Mutating a nanobody against an archaeal cupin protein

The starting design was a nanobody (VHH) modelled against a cupin type-2 domain-containing protein from the TACK group. Binding was never measured, and every structure and outcome described here came from a prediction.

Target sequence: MIVRRIGNYKPFTTVDGCRIVEVIGMKTTKTKDVSVAYATVKPKQKTLTHNHEFVEVYVILKGRGVMYIDSESKPVKKGDNILIPAKKWHCIENTGKTNLKIMCICTPAFSKEKTKLRNL

Starting nanobody: QVQLVESGGGLVQAGGSLRLSCAASGAIFRLAAMTWFRQAPGKEREFVAAVITVTGKTTYLPSVKGRFTISRDNAKNTVYLQMSSLKPEDTAVYYCGGGLLFSEIKESGVDYWGQGTQVTVSS

Modelled complex:
Amino acid sequence: MIVRRIGNYKPFTTVDGCRIVEVIGMKTTKTKDVSVAYATVKPKQKTLTHNHEFVEVYVILKGRGVMYIDSESKPVKKGDNILIPAKKWHCIENTGKTNLKIMCICTPAFSKEKTKLRNL
Amino acid sequence: QVQLVESGGGLVQAGGSLRLSCAASGAIFRLAAMTWFRQAPGKEREFVAAVITVTGKTTYLPSVKGRFTISRDNAKNTVYLQMSSLKPEDTAVYYCGGGLLFSEIKESGVDYWGQGTQVTVSS
Repeated sequence: MIVRRIGNYKPFTTVDGCRIVEVIGMKTTKTKDVSVAYATVKPKQKTLTHNHEFVEVYVILKGRGVMYIDSESKPVKKGDNILIPAKKWHCIENTGKTNLKIMCICTPAFSKEKTKLRNL
Repeated sequence: QVQLVESGGGLVQAGGSLRLSCAASGAIFRLAAMTWFRQAPGKEREFVAAVITVTGKTTYLPSVKGRFTISRDNAKNTVYLQMSSLKPEDTAVYYCGGGLLFSEIKESGVDYWGQGTQVTVSS
């Protein structure tokens, strides 16, 4: 049985300033079918627009923001679950005054090598 | 996947200037950051400068801030390091680095490395 607790792992800061910790996935448990990571977006920050070849779900754990998927946008808050289909351009903006905390689930497991940036 | 090729190194007198280039090829649409690191003989590789490809935001090693400028030519997929007011302590092999979006901007987070170009600053 594999049990991993988010408080036991050191987060890293991505190029666009998000703090992320993977708890399940290729780099941690060597799991290929699914990954689970926790991301923190600071107030007034917006992630860079990107897509990837895997499906992703964001579960909003704390805070509020705006989710952008292709040409659509929607306000999101604690308790919301956001389906991000593979190859859809997306980013999330923290419109609140506190940290936006997100659980990120990918199937198949997250791979940074499968990510493309818009406008490059 | 991504190839990085540095050029522009050489011998220069203290107080002089050089411009380093780093040409990127391959899957460049995945690069979120381009960086410069340097390594003097017998020392560890150290961060010099970074640029975020999409936003153009730059970051510098404090000891080179105001003397070095990192810039990017999107049309040529090339990053430059303009070095001025060079000092003997700037002597090193300069390495271009490329980072994916979900990597860190530090040595251990660099996803692709160039082969390096030698800069020698004589007194």

Numbering runs sequentially along each chain, without an antibody scheme. The nanobody sat on a site made largely of loops. In CDR3, Leu101 and Ser103 made backbone hydrogen bonds with the target's Val15, while Leu101 and Phe102 lay against a surface that included the target's His50. Leu100, Ser103 and Asp111 met the target's Lys112. From CDR1, Phe29 and Arg30 reached the target stretch from Glu113 to Leu117, and CDR2 touched the target's Val15, Leu48 and Leu120. Each variant was built on the running best and compared with it.

The first variant combined L31I in CDR1 with L100D in CDR3, and computed binding went down sharply. Leu31 had only grazed the target, whereas Leu100 had rested against the target's Lys112 and Glu113. No reliable binding arrangement emerged. A carboxylate beside Glu113 may have been repelled, but the two mutations could not be separated.

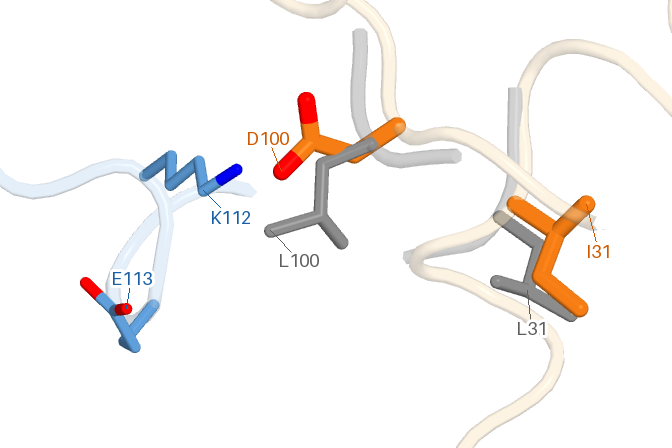
L100D and L31I with target Lys112 and Glu113; in the close-ups, old side chains are gray, new ones orange and target residues blue. The close-ups each come from a single predicted structure, whose polar contacts are dashed; the text counts only contacts that most of the models share.

R30I in CDR1 with F102Y in CDR3 was predicted to be severely damaging. Arg30 had formed a salt bridge with the target's Glu53 and hydrogen bonds to the backbone of Glu113 and Thr115, which an isoleucine side chain cannot make. Phe102 had lain against the target's Ile20, His50, Phe110 and Thr115. The variant could not be placed with confidence, leaving the cause open.

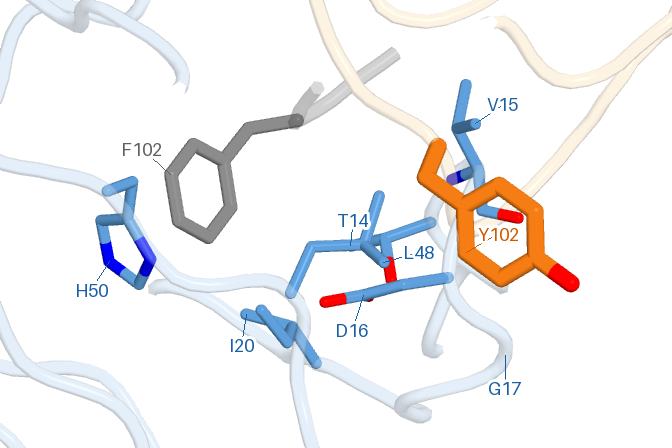
F102Y laid onto the earlier design's pose, with target residues including Ile20, Leu48 and His50.

T53S, in CDR2, was predicted to impair binding. Thr53 had brushed the target's Leu117 and Leu120, and serine, lacking its methyl group, actually made steadier contact with Leu120. The contacts did not explain the loss.

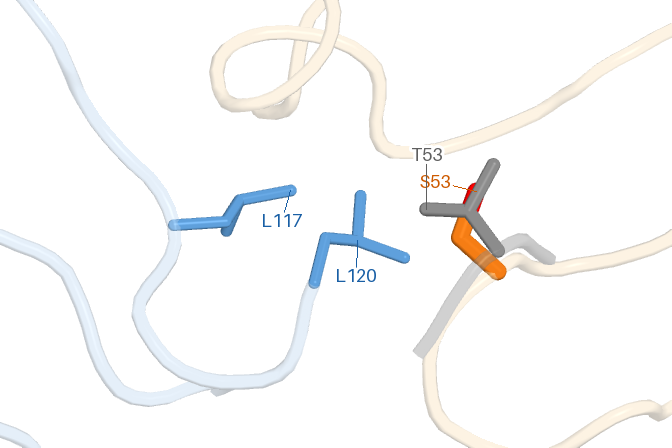
T53S with target Leu117 and Leu120.

With T53M in CDR2 and L100Y in CDR3, computed binding went up. Met53 settled against the target's Leu120, a natural partner for a flexible, nonpolar side chain. Tyr100 kept leucine's contacts with the target's Lys112 and Glu113, perhaps offering their long side chains a broader surface. Elsewhere, Phe102 gained contact with the target's Thr14, Arg30 lost its bond to the target's Thr115, and the nanobody's Lys106 came near the like-charged target Lys10. Neither mutation could be credited alone, and both entered the running best.

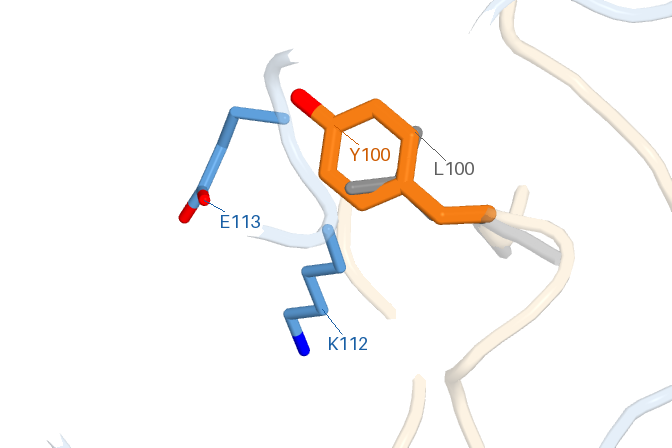
L100Y with target Lys112 and Glu113.

The CDR3 pair Y100R and L101A was predicted to impair binding greatly, and no dependable complex was found. Arginine brought a positive charge to the position beside the target's Lys112. Alanine removed most of a side chain that had touched the target's Asp16, Leu48, His50 and Leu117. Either repulsion or an unfilled hollow could have been responsible.

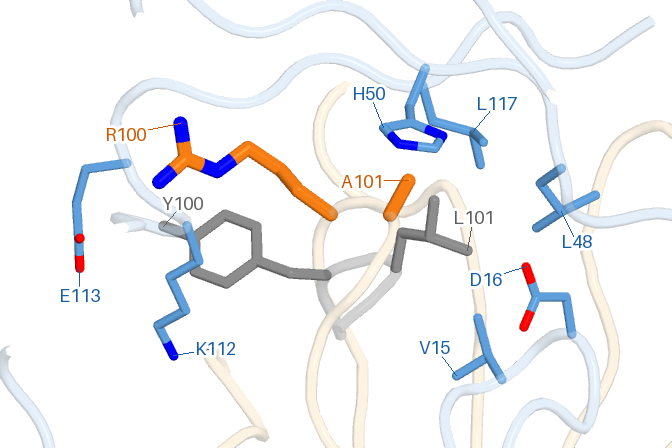
L101A and Y100R with target residues including Leu48, His50, Lys112 and Glu113.

G99F, in CDR3, was predicted to be advantageous. Gly99 had made no steady contact, and phenylalanine only skimmed the target's Val15. The nanobody's Glu104 gained contact with the target's Thr13, and Lys106 no longer sat close to the target's Lys10. With so little direct contact, the benefit may have come from steadying the loop, since glycine leaves a backbone unusually flexible. Phe99 was carried forward.

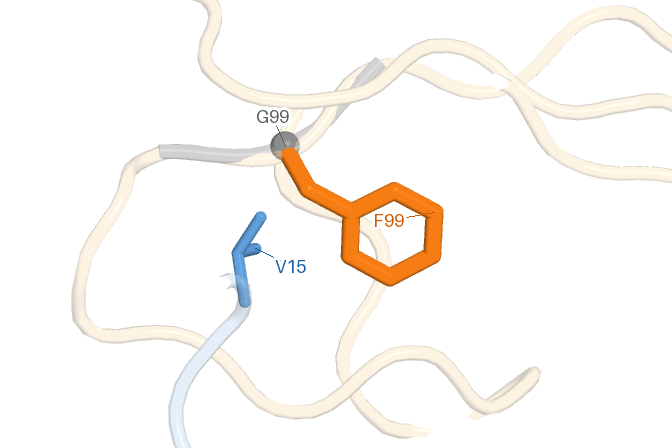
G99F with target Val15.

F29S and R30T, neighbours in CDR1, were together predicted to improve binding. Ser29 kept the backbone hydrogen bond with the target's Leu117 but gave up phenylalanine's contact with Lys116. Thr30 lost arginine's salt bridge to the target's Glu53 and its bond to the Glu113 backbone, and only lightly touched that loop. These losses did not account for the gain, though they showed that the salt bridge was dispensable in this setting. The variant became the running best.

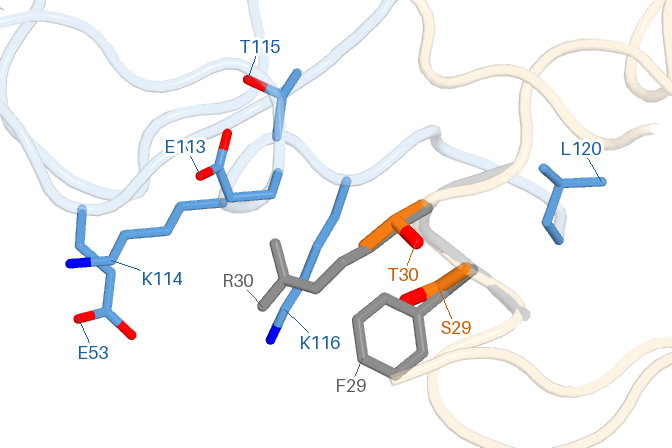
R30T and F29S with target residues including Glu53, Glu113 and Lys116.

Computed binding went down steeply when Y100D was paired with S103L in CDR3, and the model gave no trustworthy placement. Aspartate replaced the ring beside the target's Lys112 and Glu113. Ser103 had been hydrogen-bonded to the target's Val15 backbone and to Lys112. Leucine lacks the hydroxyl and may also have been too bulky there.

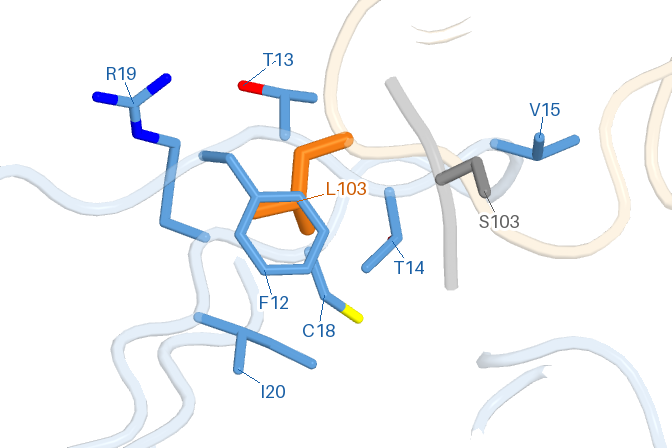
S103L laid onto the earlier design's pose, with target residues including Phe12, Thr14 and Val15.

I28V with A33N, both in CDR1, was predicted to be damaging. Position 28 remained at the fringe of the target's Leu120, and Asn33 touched the target's Val15 as alanine had. In CDR3, however, Ser103 lost its backbone bond to Val15 and Glu104 its contact with the target's Thr13. The larger side chain at 33 may have nudged this target segment away from CDR3.

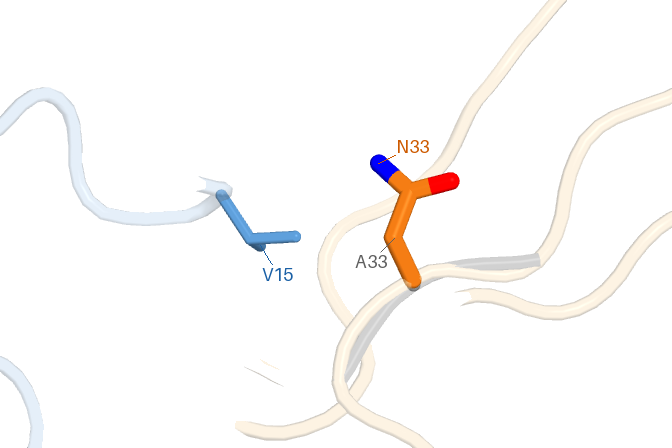
A33N with target Val15.

L101Y with S103G, in CDR3, sent computed binding far down. Tyr101 kept leucine's contacts, added others with the target's Val15 and Thr115, and formed hydrogen bonds with Asp16 and the Leu48 backbone. Gly103 kept the backbone bond to Val15 but lost the bond to the target's Lys112, and the nanobody's Lys106 again approached the target's Lys10. A looser loop or a crowded tyrosine might have outweighed the additions, a reminder that more contacts need not mean better predicted binding.

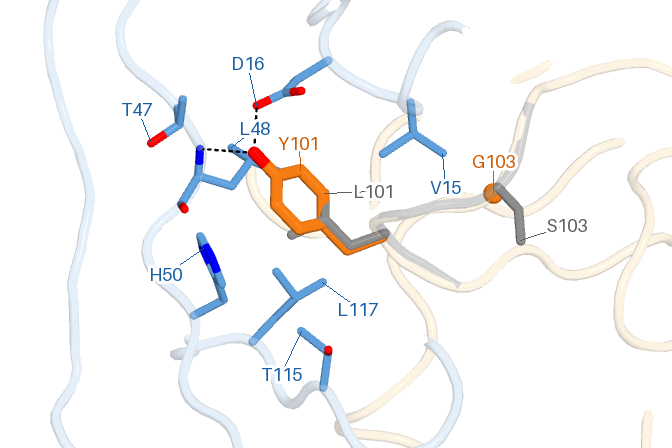
L101Y and S103G with target residues including Val15, Asp16, Leu48 and His50.

A33F in CDR1 with I105L in CDR3 was predicted to be highly damaging. Both positions still touched the target's Val15, and Leu105 also reached Thr14. As with Asn33, Ser103 lost its backbone bond to Val15 and Glu104 lost contact with the target's Thr13. The repeat suggested crowding at position 33, although a part for I105L could not be excluded.

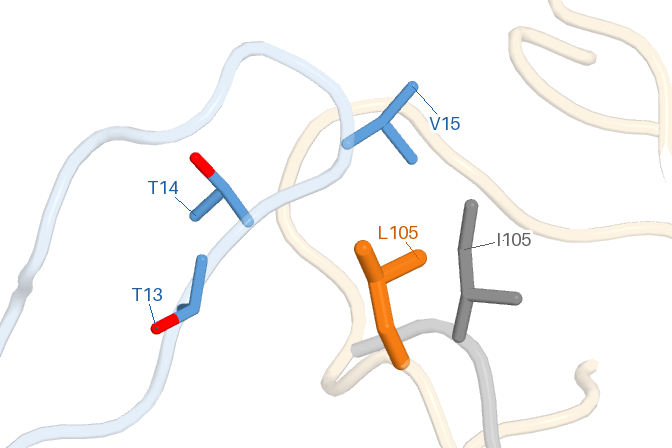
I105L with target Thr13, Thr14 and Val15.

For A33M in CDR1 with L101V in CDR3, computed binding went down heavily. Met33 touched the target's Val15, and the same Ser103 and Glu104 interactions disappeared. The shorter Val101 kept its backbone bond but no longer reached the target's Leu48 or His50, while Phe102 lost the target's Thr115. The pair seemed to overfill one spot and underfill another.

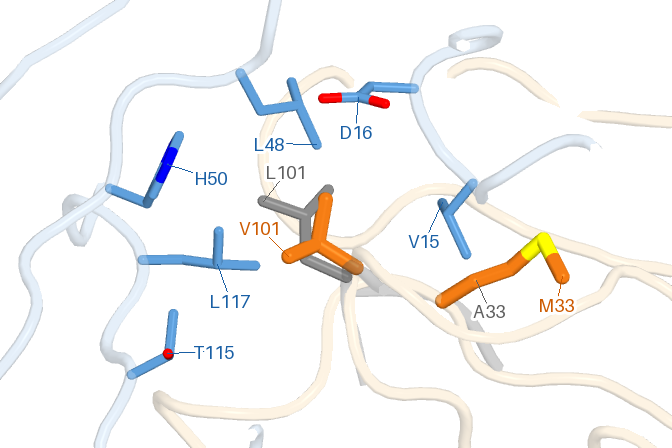
L101V and A33M with target residues including Val15, Leu48 and His50.

Y100L and F102P, in CDR3, were predicted to impair binding severely, with no credible arrangement of the complex. Leucine had already lain against the target's Lys112 and Glu113 in the starting design, so proline was the likelier cause. It removed the ring that met the target's Thr14, Ile20, His50, Phe110 and Thr115, and it would constrain the backbone between the two residues bonded to Val15.

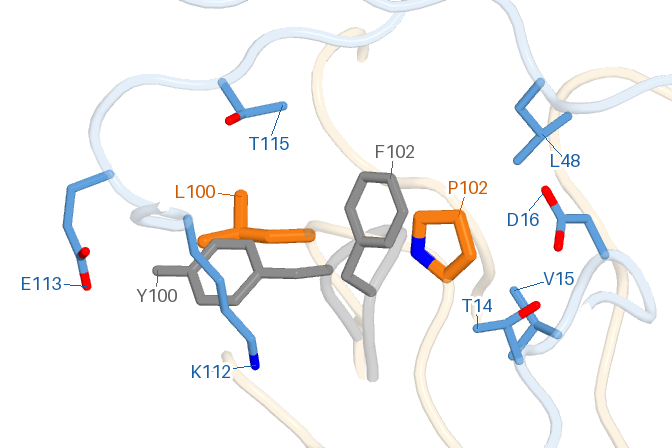
F102P and Y100L with target residues including Thr14, Val15, Lys112 and Thr115.

F102Y alone, in CDR3, was predicted to be tolerated, leaving computed binding about level. Tyrosine kept all of phenylalanine's contacts and added a hydrogen bond to the target's His50, which may only have repaid the cost of taking a hydroxyl out of water. This cast suspicion on R30I in the earlier pairing, though the background had since changed. The running best kept Phe102.

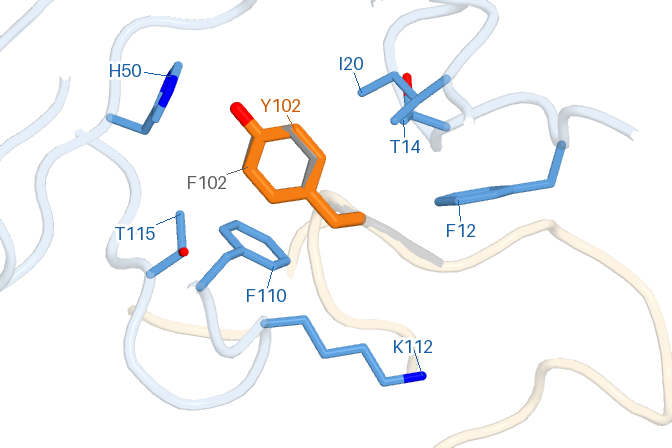
F102Y with target residues including Ile20, His50 and Phe110.

T30H in CDR1 with V54D in CDR2 was predicted to impair binding. Where threonine had made only glancing contact, His30 bonded to the backbone of the target's Glu113 and Thr115 and leaned on Lys116. Asp54 exchanged valine's contact with the target's Leu120 for one with Leu48 and a hydrogen bond to Asn119. Placing a charge among leucines may have cost more than the new bonds returned.

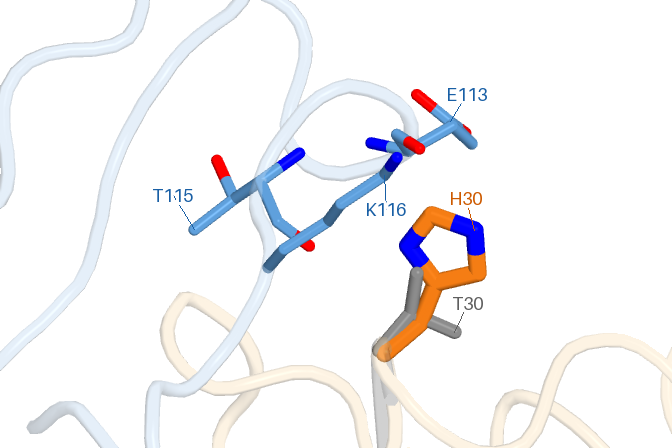
T30H with target Glu113, Thr115 and Lys116.

Computed binding went down with S29F and T30S in CDR1. The restored Phe29 did not recover its original contact with the target's Lys116. It merely grazed Asn119, and the backbone bond to Leu117 was gone, while Ser30 touched the target only faintly. Phe29 had made that bond when next to Arg30, so its fit probably depended on its surroundings.

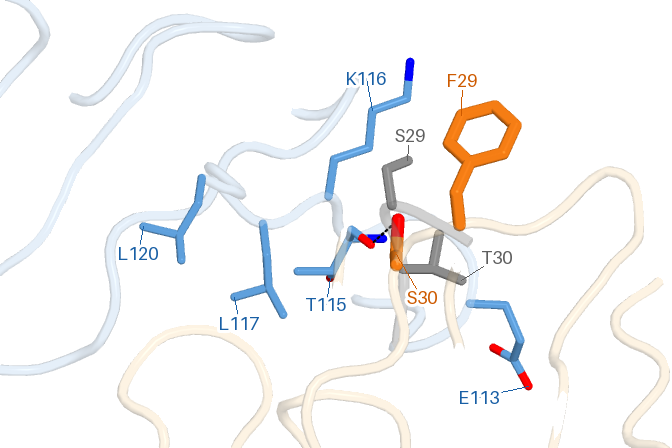
S29F and T30S with target residues including Lys116 and Leu117.

Y100D alone, in CDR3, was predicted to be strongly damaging. Tyrosine had rested against the target's Lys112 and Glu113, whereas aspartate scarcely reached Val15 and Lys112 and made no salt bridge. The position appeared to need a sizeable uncharged surface, and aspartate may likewise have contributed to both earlier losses that included it.

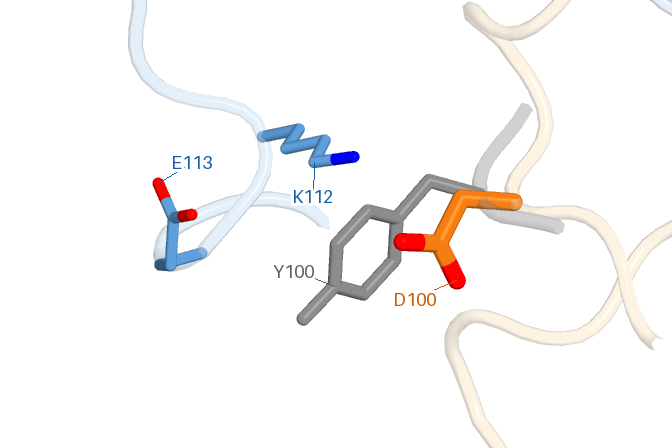
Y100D with target Lys112 and Glu113.

The best design overall carried F29S, R30T, T53M, G99F and L100Y. Its interface was modelled with confidence, and its computed binding was far above that of the start.

Final nanobody: QVQLVESGGGLVQAGGSLRLSCAASGAISTLAAMTWFRQAPGKEREFVAAVIMVTGKTTYLPSVKGRFTISRDNAKNTVYLQMSSLKPEDTAVYYCGGFYLFSEIKESGVDYWGQGTQVTVSS

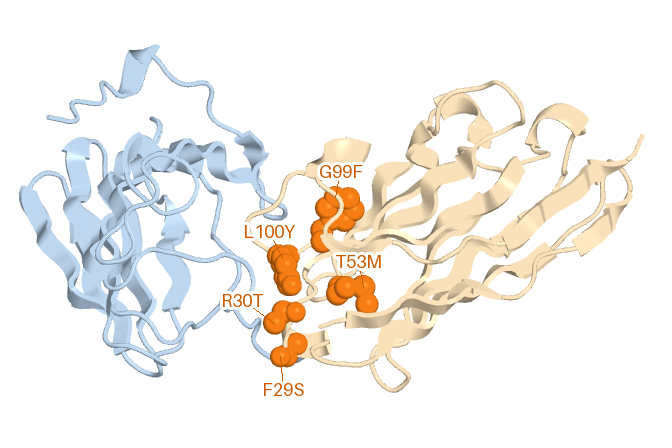
The whole final complex, with the target pale blue, the nanobody pale orange and side chains that differ from the start as orange spheres.

Against this target, the predictions favored an interface carried by CDR3, with nanobody positions 101 and 103 bonded to the backbone of the target's Val15. They favored leucine at 101 against the target's Leu48, His50 and Leu117, an aromatic ring at 102 against Ile20, His50 and Phe110, and serine at 103 bonded to Lys112, which also paired with the nanobody's Asp111. Position 100 suited a large uncharged residue such as tyrosine, and phenylalanine was preferred to glycine at 99. Around these, the predictions favored alanine at 33 beside the target's Val15, nonpolar residues at 53 and 54 against Leu120, and serine and threonine at 29 and 30 with the backbone bond to Leu117 intact.

The clearest changes to avoid were aspartate at 100 and serine at 53. On evidence from paired mutations only, the predictions also disfavored enlarging 33, resizing 101, proline at 102, replacing Ser103 and a charge at 54. Extra hydrogen bonds alone were no guarantee of better computed binding.